The target was the TF-B3 domain-containing protein from Crotonoideae.

Target sequence: MSSSTPSDHSSSSLPIFCKSLTIVDVEKKLSVPTKALKHLPSFGDNHHLYIEAMDDRGYFWSFQCSIRRNGHPKPTLSSRTWLPFVRYRNLTVGDTIKLYKEYDHFTGVNYKIQVDIIRKN

Starting antibody Fv, numbered sequentially along its heavy (H:) and light (L:) chains, whose prefixes distinguish its residues from the target's: VH: QVQLVESGGGLVKPGGSLRLSCAASGFTYIPPQMTWIRQAPGQGLEWVSYINPIIGLKYYADSVKGRFTISRDNAKNSLFLQMNSLRVEDTAVYYCARNGRYNSLDVWGQGTTVTVSS VL: DIQMTQSPSSLSASVGDRVTITCRASQSIKKYLNWYQQKPGKAPKLLIYAADKLQSGVPSRFSGSGSGTDFTLTISSLQPEDFATYYCQQGKYPSSITFGQGTRLEIK

Predicted starting complex, target first:
């Protein structure tokens, strides 16, 4: 969380979702809670879109978010774009991620991904 | 530790082509994010192009769109800039740089000089 | 896209002076502002990232401040090696980096 203007963002800066990572999330792909869909850009006729997010270390990531059109629409972040983040952050089962959508009057919509790691030695 | 080395610059006539290379060395567990920056003689720094290291989406400054093509070889940690239909205005030192925190450019190559002149 | 304007475009100062250089963004960039030093014939060197964070290996006489649209680089006591050109850069997205036009710092 940036602290530059905390009074404005606190009341409206709930994460799009918060998730404790499962084994599949760490080894294969991230299952995104379906209720987060309303906060993402529209897929339109496409089966995927890209989410560009800054992590809490200040690095940018581009995640490919895919959705199955038939059956239950379950958004996922693809292994090709998600697993490099898992490796870089040394994420393990039980670690928590949060995705935020921020609105800036001047720059528009921004995404941020925050990691809360269960500390291990 | 991380080192970037550009090559491929030279003298070329307007309308000609050059291919720049940038080799990255040092440790990395993921392909480094890298960017092309240029600087015309006596002028400031200008962003040229970026390629996403994983999904391969390519982005260009308006001044070079349609003429330059960025690419990378992740196995060799190398970045390339194919420059076609060169103009005198493309005369510059071309730098390759690594994107660090907050898209700061925390590692720079030494630059390679491109001169476009008749 | 986001225009970055530096002031002044050049500045003369003496060793020991306190020097202030400003940078203004055409839109809010929060703290996604980075500062560089460039000496003739050399590549730029990162000084400050995220508006106010000192890059490793950079002397503590360099500092940055600001948020939103207005940013400042300060050199608290100018040294002979600090005569160079300084650039600000916004880093909101890797696909749309822009630089200020530069500030040349000269010996008075």
């Amino acid at each position: 969380m940036s602290s530059s203007t905390p009074s404005d963002h606190s009341s409206s800066s709930l994460p799009i979702f918060c998730k404790s990572l499962t084994i599949v999330d760490v080894e294969k792909k991230l299952s995104v809670p379906t209720k987060a869909l309303k906060h993402l850009p529209s897929f339109g006729d496409n089966h995927h879109l890209y989410i560009e997010a800054m992590d809490d270390r200040g690095y940018f990531w581009s995640f490919q978010c895919s959705i199955r059109r038939n059956g239950h629409p379950k958004p996922t972040l693809s292994s090709r774009t998600w697993l490099p983040f898992v490796r870089y952050r040394n994420l393990t089962v039980g670690d928590t991620i949060k995705l935020y959508k921020e609105y800036d009057h001047f720059t528009g919509v921004n995404y941020k991904i925050q990691v809360d790691i269960i500390r291990k030695n | 530790q991380v080192q970037l080395v550009e090559s491929g610059g030279g003298l070329v006539k307007p309308g000609g082509s050059l291919r720049l290379s940038c080799a990255a060395s040092g440790f990395t567990y993921i392909p480094p994010q890298m960017t092309w920056i240029r600087q015309a003689p006596g002028q400031g720094l200008e962003w040229v192009s970026y390629i996403n290291p994983i999904i391969g989406l390519k982005y260009y400054a308006d001044s070079v769109k349609g003429r330059f093509t960025i690419s990378r070889d992740n196995a060799k940690n190398s970045l390339f800039l194919q420059m076609n239909s060169l103009r005198v205005e493309d005369t510059a030192v071309y730098y390759c740089a690594r994107n660090g925190r907050y898209n700061s450019l925390d590692v720079w190559g030494q630059g390679t000089t491109v001169t476009v002149s008749s | 896209d986001i225009q970055m304007t530096q002031s002044p475009s050049s500045l003369s100062a003496s060793v020991g002076d306190r020097v202030t250089i400003t940078c203004r963004a055409s839109q809010s960039i929060k703290k996604y502002l980075n500062w560089y030093q460039q000496k003739p014939g050399k590549a730029p060197k990162l000084l400050i990232y995220a508006a106010d964070k000192l890059q490793s290996g950079v002397p503590s006489r360099f500092s940055g401040s600001g948020s939103g649209t207005d940013f400042t680089l300060t050199i608290s006591s100018l040294q002979p090696e600090d005569f160079a050109t300084y650039y600000c850069q916004q880093g909101k997205y890797p696909s749309s980096i822009t630089f200020g036009q530069g500030t040349r710092l000269e010996i008075k």

All structures and outcomes described here were computational predictions rather than measurements.

## Mutant 1

H:N103Q + L:S28L changed a CDR-H3 residue lying against F60 and a CDR-L1 serine that grazed D104, F106 and T107. The pair was predicted to be damaging relative to the starting design. No reliable binding pose emerged, so the cause could not be traced to either edit.

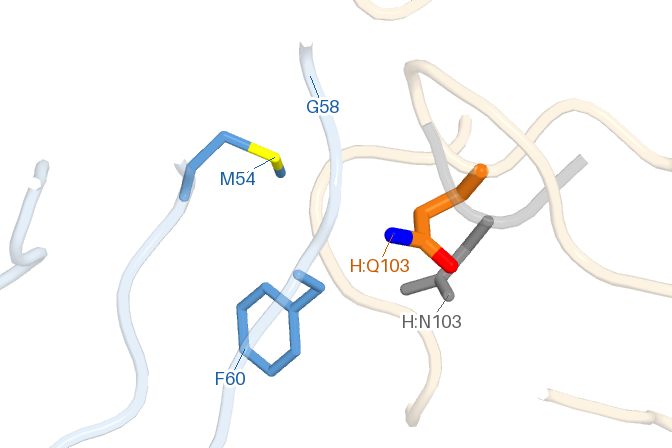
H:N103Q near M54, G58 and F60, with the old side chain in gray, the new one in orange and target residues in blue. Dashes in these pictures mark polar contacts in a single prediction; the text follows the consensus of the predictions, so the two can differ.

## Mutant 2

L:Y93I replaced a CDR-L3 tyrosine that hydrogen-bonded to N110. The edit was predicted to be tolerated but was not kept. Isoleucine made no consistent target contact, suggesting that the hydrogen bond had contributed little.

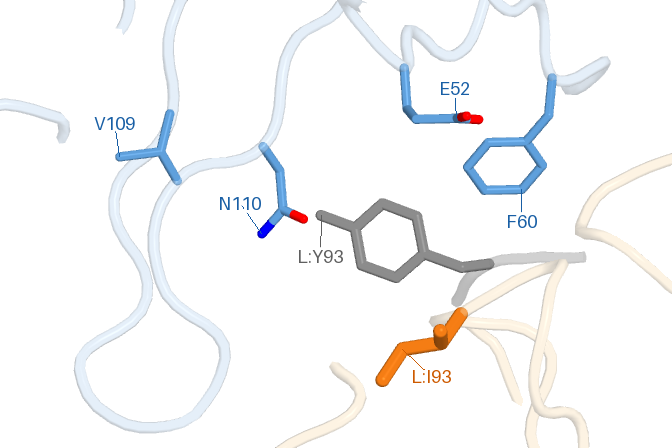
L:Y93I with E52, F60, V109 and N110.

## Mutant 3

L:S28T added a methyl group to the serine at the fringe of D104, F106 and T107. The prediction was essentially unchanged, and the starting design was retained. Threonine did not engage the target steadily, as might be expected of a peripheral position.

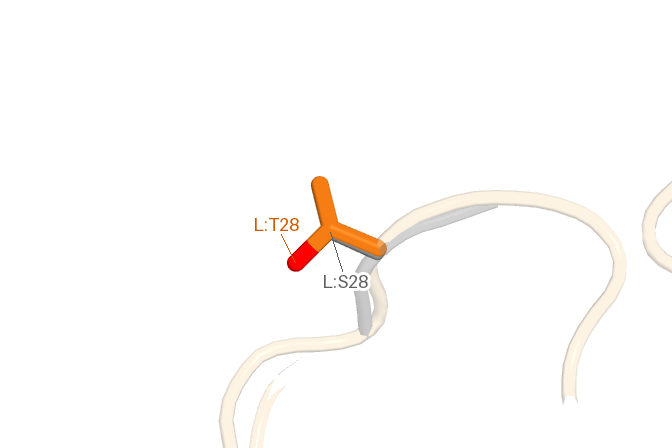
L:S28T, with the old binder overlaid on the new pose and no target residue close enough to draw.

## Mutant 4

In H:Y102L + L:K30R, the CDR-H3 tyrosine had rested on M54 and G58, sharing a backbone hydrogen bond with the latter. The CDR-L1 lysine had formed a salt bridge with E102 and touched D104. This combination was predicted to be damaging and could not be placed confidently. The aromatic ring may have helped seat CDR-H3, although its loss was not tested alone.

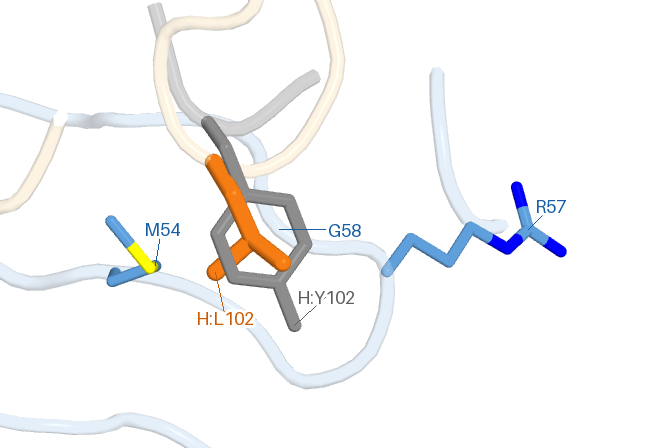
H:Y102L beside M54, R57 and G58.

## Mutant 5

H:Y29L + L:Y32F altered a CDR-H1 tyrosine without a consistent target contact and a CDR-L1 tyrosine that lay against M54 and hydrogen-bonded to K112. Predicted to be advantageous, this mutant became the best design so far. H:L29 remained unengaged, while L:F32 gave up the K112 bond and packed against both M54 and F60; L:P94 lost its contact with F60. A nonpolar ring plausibly suited this hydrophobic patch, but the gain could only be credited to the pair.

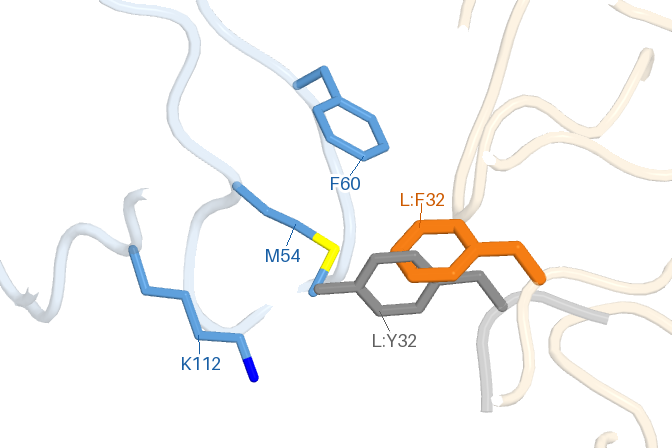
L:Y32F with M54, F60 and K112.

## Mutant 6

L:K30R + L:F32L changed the lysine, now salt-bridged to D104, and the ring on M54 and F60. The predicted effect was damaging. L:R30 touched D104 without a salt bridge, and L:L32 reached only F60. The pose moved, breaking hydrogen bonds from H:N52 to S62 and H:R101 to Y59, and separating L:Y93 from T107. Leucine may have been too small to span the hydrophobic patch, though the arginine could also have contributed.

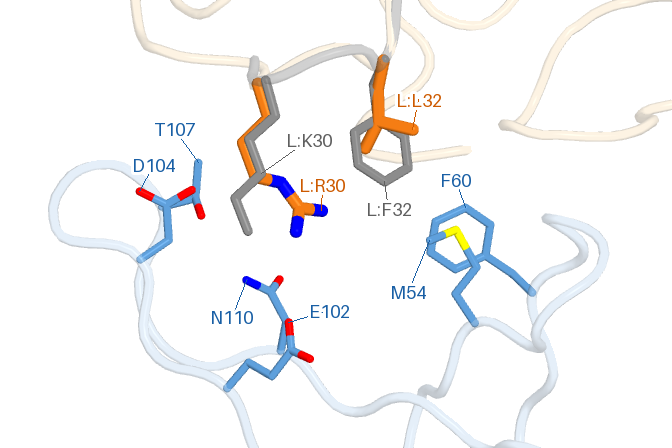
L:K30R + L:F32L with M54, F60, E102 and D104.

## Mutant 7

H:G100L + H:R101W enlarged neighboring CDR-H3 residues: the glycine had only brushed Y59, whereas the arginine had packed against it and formed a hydrogen bond. Together they were predicted to be severely damaging, leaving no dependable pose. The added bulk might have crowded Y59 or distorted the loop.

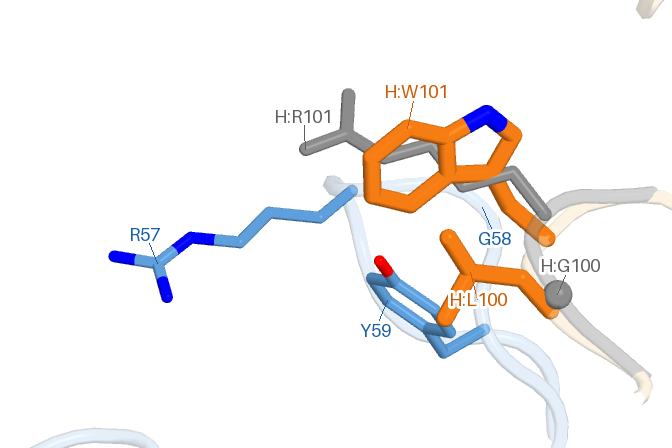
H:G100L + H:R101W overlaid on the earlier pose, near R57, G58 and Y59.

## Mutant 8

H:N52D + H:G100L put a negative charge on the CDR-H2 residue that hydrogen-bonded to S62 and again replaced the glycine beside Y59. The mutant was predicted to be highly damaging, and its binding mode was unresolved. Aspartate cannot donate a side-chain hydrogen bond as asparagine does, and leucine restricts a backbone more than glycine; either could have been responsible.

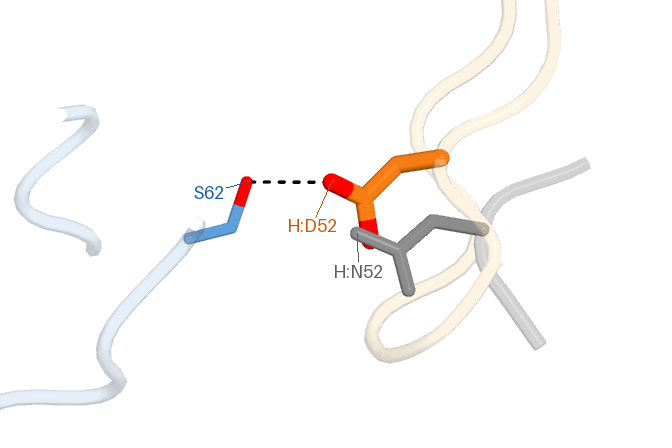
H:N52D next to S62.

## Mutant 9

H:R101W alone replaced the arginine packed against and hydrogen-bonded to Y59. It was predicted to be severely damaging, again without a credible pose. Tryptophan could therefore account for mutant 7 by itself, possibly because its broad, rigid ring did not fit beside Y59.

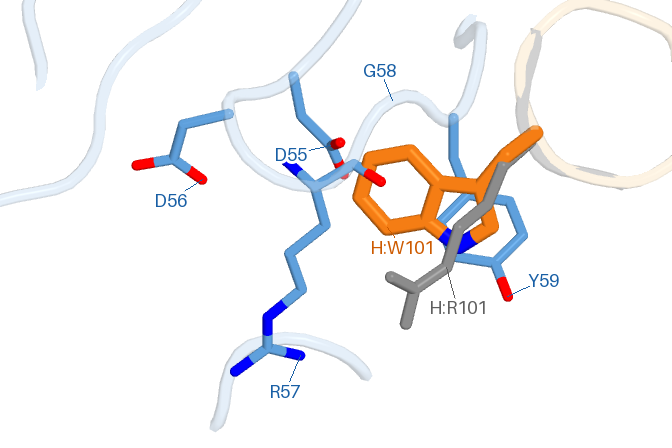
H:R101W overlaid on the earlier pose, alongside target residues D55 to Y59.

## Mutant 10

H:I55Y substituted an aromatic ring for a CDR-H2 isoleucine resting on Y50 and S62. The prediction classed this edit as damaging. Tyrosine kept those contacts, reached T81 and hydrogen-bonded to the S62 backbone, but H:I54 lost its backbone hydrogen bond to R80. The larger side chain may have gained its contacts by displacing its own loop.

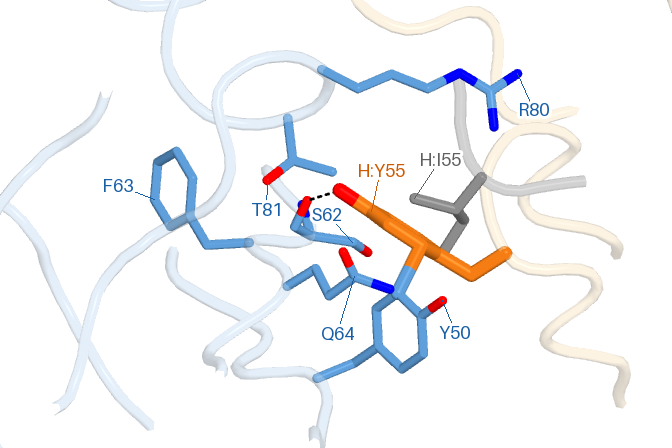
H:I55Y among Y50, S62, R80 and T81.

## Mutant 11

L:F32W + L:P94N enlarged the ring on M54 and F60 and replaced a CDR-L3 proline that lightly touched E52. The pair was predicted to be strongly damaging, and mutant 5 remained the best design so far. L:W32 kept both partners and L:N94 hydrogen-bonded to E52, yet the pose shifted. Extra bulk or the loss of proline's rigidity may have outweighed the new bond.

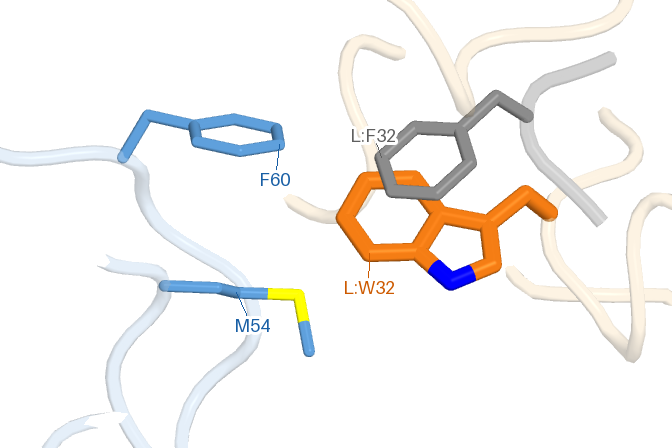
L:F32W against M54 and F60.

## Mutant 12

H:N103R lengthened and charged the CDR-H3 residue lying on F60. This single edit was predicted to be strongly advantageous and was carried forward. Arginine retained F60 and formed a salt bridge with E52. CDR-H1 contacts also changed: H:L29 met Y88, H:I30 left W61 and gained Y59, and H:P31 met W61. Arginine's long stem and positive tip probably suited an aromatic residue flanked by an acid; the glutamine in mutant 1 had offered no such charge.

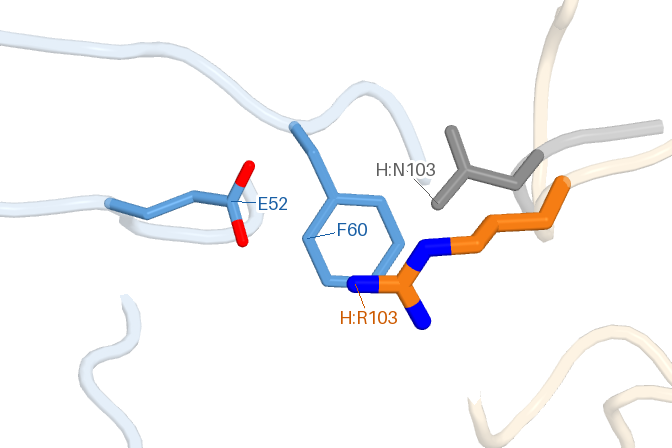
H:N103R with E52 and F60.

## Mutant 13

H:I30W + L:Y93W placed tryptophans at a CDR-H1 position touching Y59 and Y88 and a CDR-L3 position now resting on F106 and T107. Compared with mutant 12, the result was predicted to be damaging. L:W93 kept its partners, but H:W30 lay against W61 and P84 instead, and H:P31 lost W61. The heavy-chain tryptophan may have been too large for the site by Y59 and Y88, though it was not tested separately.

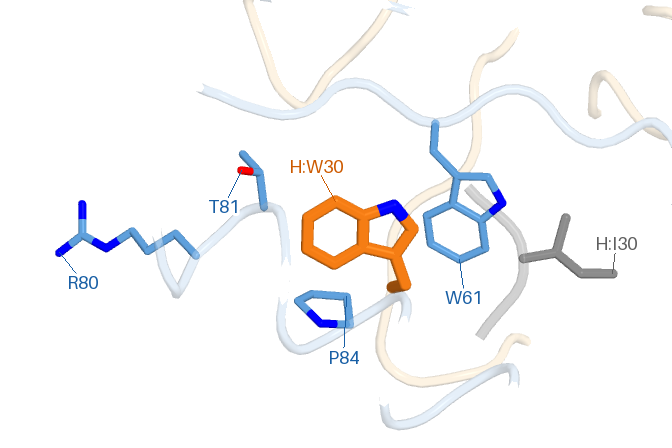
H:I30W near W61, R80, T81 and P84, with the old binder overlaid on the new pose.

## Mutant 14

H:R101P + L:K30R replaced the arginine that packed on G58 and Y59 and hydrogen-bonded to Y59, along with a lysine now only skimming E102. The edits were predicted to be tolerated but were not adopted. Proline preserved the packing without the hydrogen bond, and L:R30 approached the similarly charged K112. Taken with mutant 9, this suggested that fit mattered more than charge or hydrogen bonding at H:101.

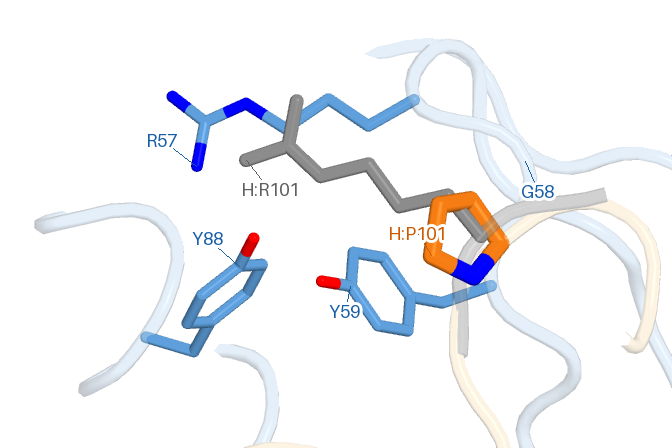
H:R101P with R57, G58, Y59 and Y88.

## Mutant 15

H:I30L + L:K92R made conservative changes to the isoleucine on Y59 and Y88 and to a CDR-L3 lysine salt-bridged to D104. The combination was predicted to be advantageous and became the best design so far. Both new residues kept the same interactions, so the contacts did not explain the gain.

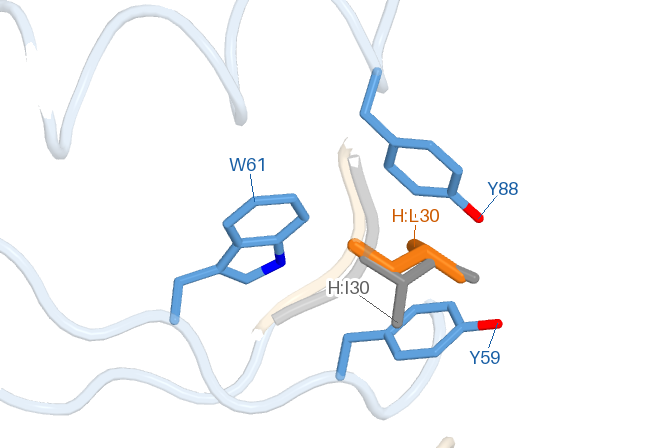
H:I30L with Y59, W61 and Y88.

## Mutant 16

H:L30I + L:Y93F restored isoleucine at the site by Y59 and Y88 and removed the hydroxyl from the ring on F106 and T107. Both together were predicted to be tolerated, leaving mutant 15 in place. Their contacts were unchanged. This hinted that L:K92R had driven the preceding gain, although L:Y93F could have masked a cost of the reversion.

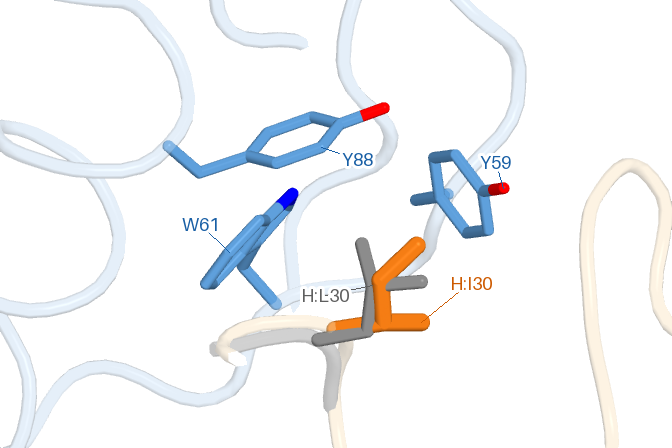
H:L30I with Y59, W61 and Y88.

## Mutant 17

H:L29Y + L:F32L changed a leucine now lying against R87 and Y88 and the phenylalanine on M54 and F60. The predicted outcome was severely damaging. H:Y29 kept its partners and hydrogen-bonded to the R87 backbone, while L:L32 lost M54. In the shifted pose, H:L30 reached W61 and H:I54 packed against and hydrogen-bonded to R80, but H:P31 lost Y59, F60 and W61. The resemblance to mutant 6 cast suspicion on L:F32L, without clearing H:L29Y.

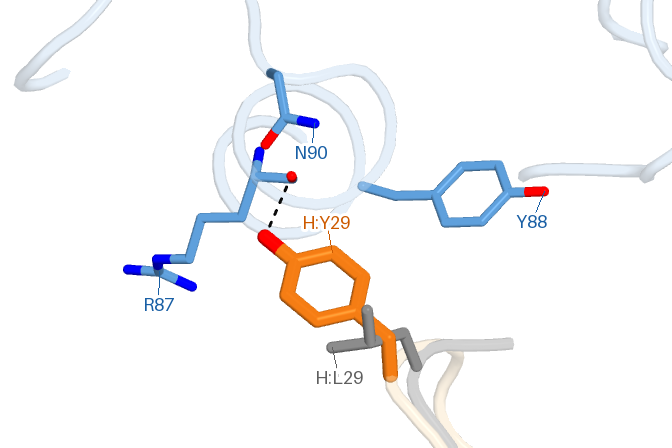
H:L29Y near R87, Y88 and N90, with the old binder overlaid on the new pose.

## Final design and target preferences

The best design overall was mutant 15, carrying H:Y29L + H:I30L + H:N103R + L:Y32F + L:K92R. It was predicted to be far better than the starting design, with a confidently modelled interface.

Final sequence: VH: QVQLVESGGGLVKPGGSLRLSCAASGFTLLPPQMTWIRQAPGQGLEWVSYINPIIGLKYYADSVKGRFTISRDNAKNSLFLQMNSLRVEDTAVYYCARNGRYRSLDVWGQGTTVTVSS VL: DIQMTQSPSSLSASVGDRVTITCRASQSIKKFLNWYQQKPGKAPKLLIYAADKLQSGVPSRFSGSGSGTDFTLTISSLQPEDFATYYCQQGRYPSSITFGQGTRLEIK

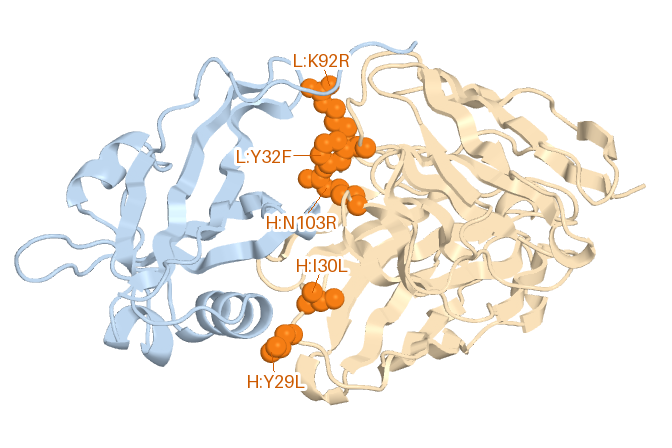
The final complex, with the target in pale blue, the binder in pale orange and side chains differing from the start as orange spheres.

The predictions favored close packing around the target's G58 to S62 strand, with positive charges reaching nearby acids. The clearest preference was for arginine at H:103, resting on F60 and pairing with E52. The favored design also had phenylalanine at L:32 across M54 and F60, arginine at L:92 facing D104, and medium-sized aliphatic residues at H:29 and H:30 by Y88 and at H:54 and H:55 by Y50 and S62. H:P31 lay along Y59 to W61, while H:Q33, H:N52 and H:Y102 supplied hydrogen bonds to the F60 backbone, E52 and S62, and the G58 backbone, respectively. L:93 accepted several hydrophobic side chains, and H:101 accommodated arginine or proline.

The predictions argued against tryptophan at H:101 and tyrosine at H:55. On the weaker evidence of paired edits, they also disfavored tryptophan at H:30, leucine or tryptophan at L:32, and replacing H:N52, H:G100 or H:Y102. Added hydrogen bonds did not compensate when the surrounding fit was disturbed.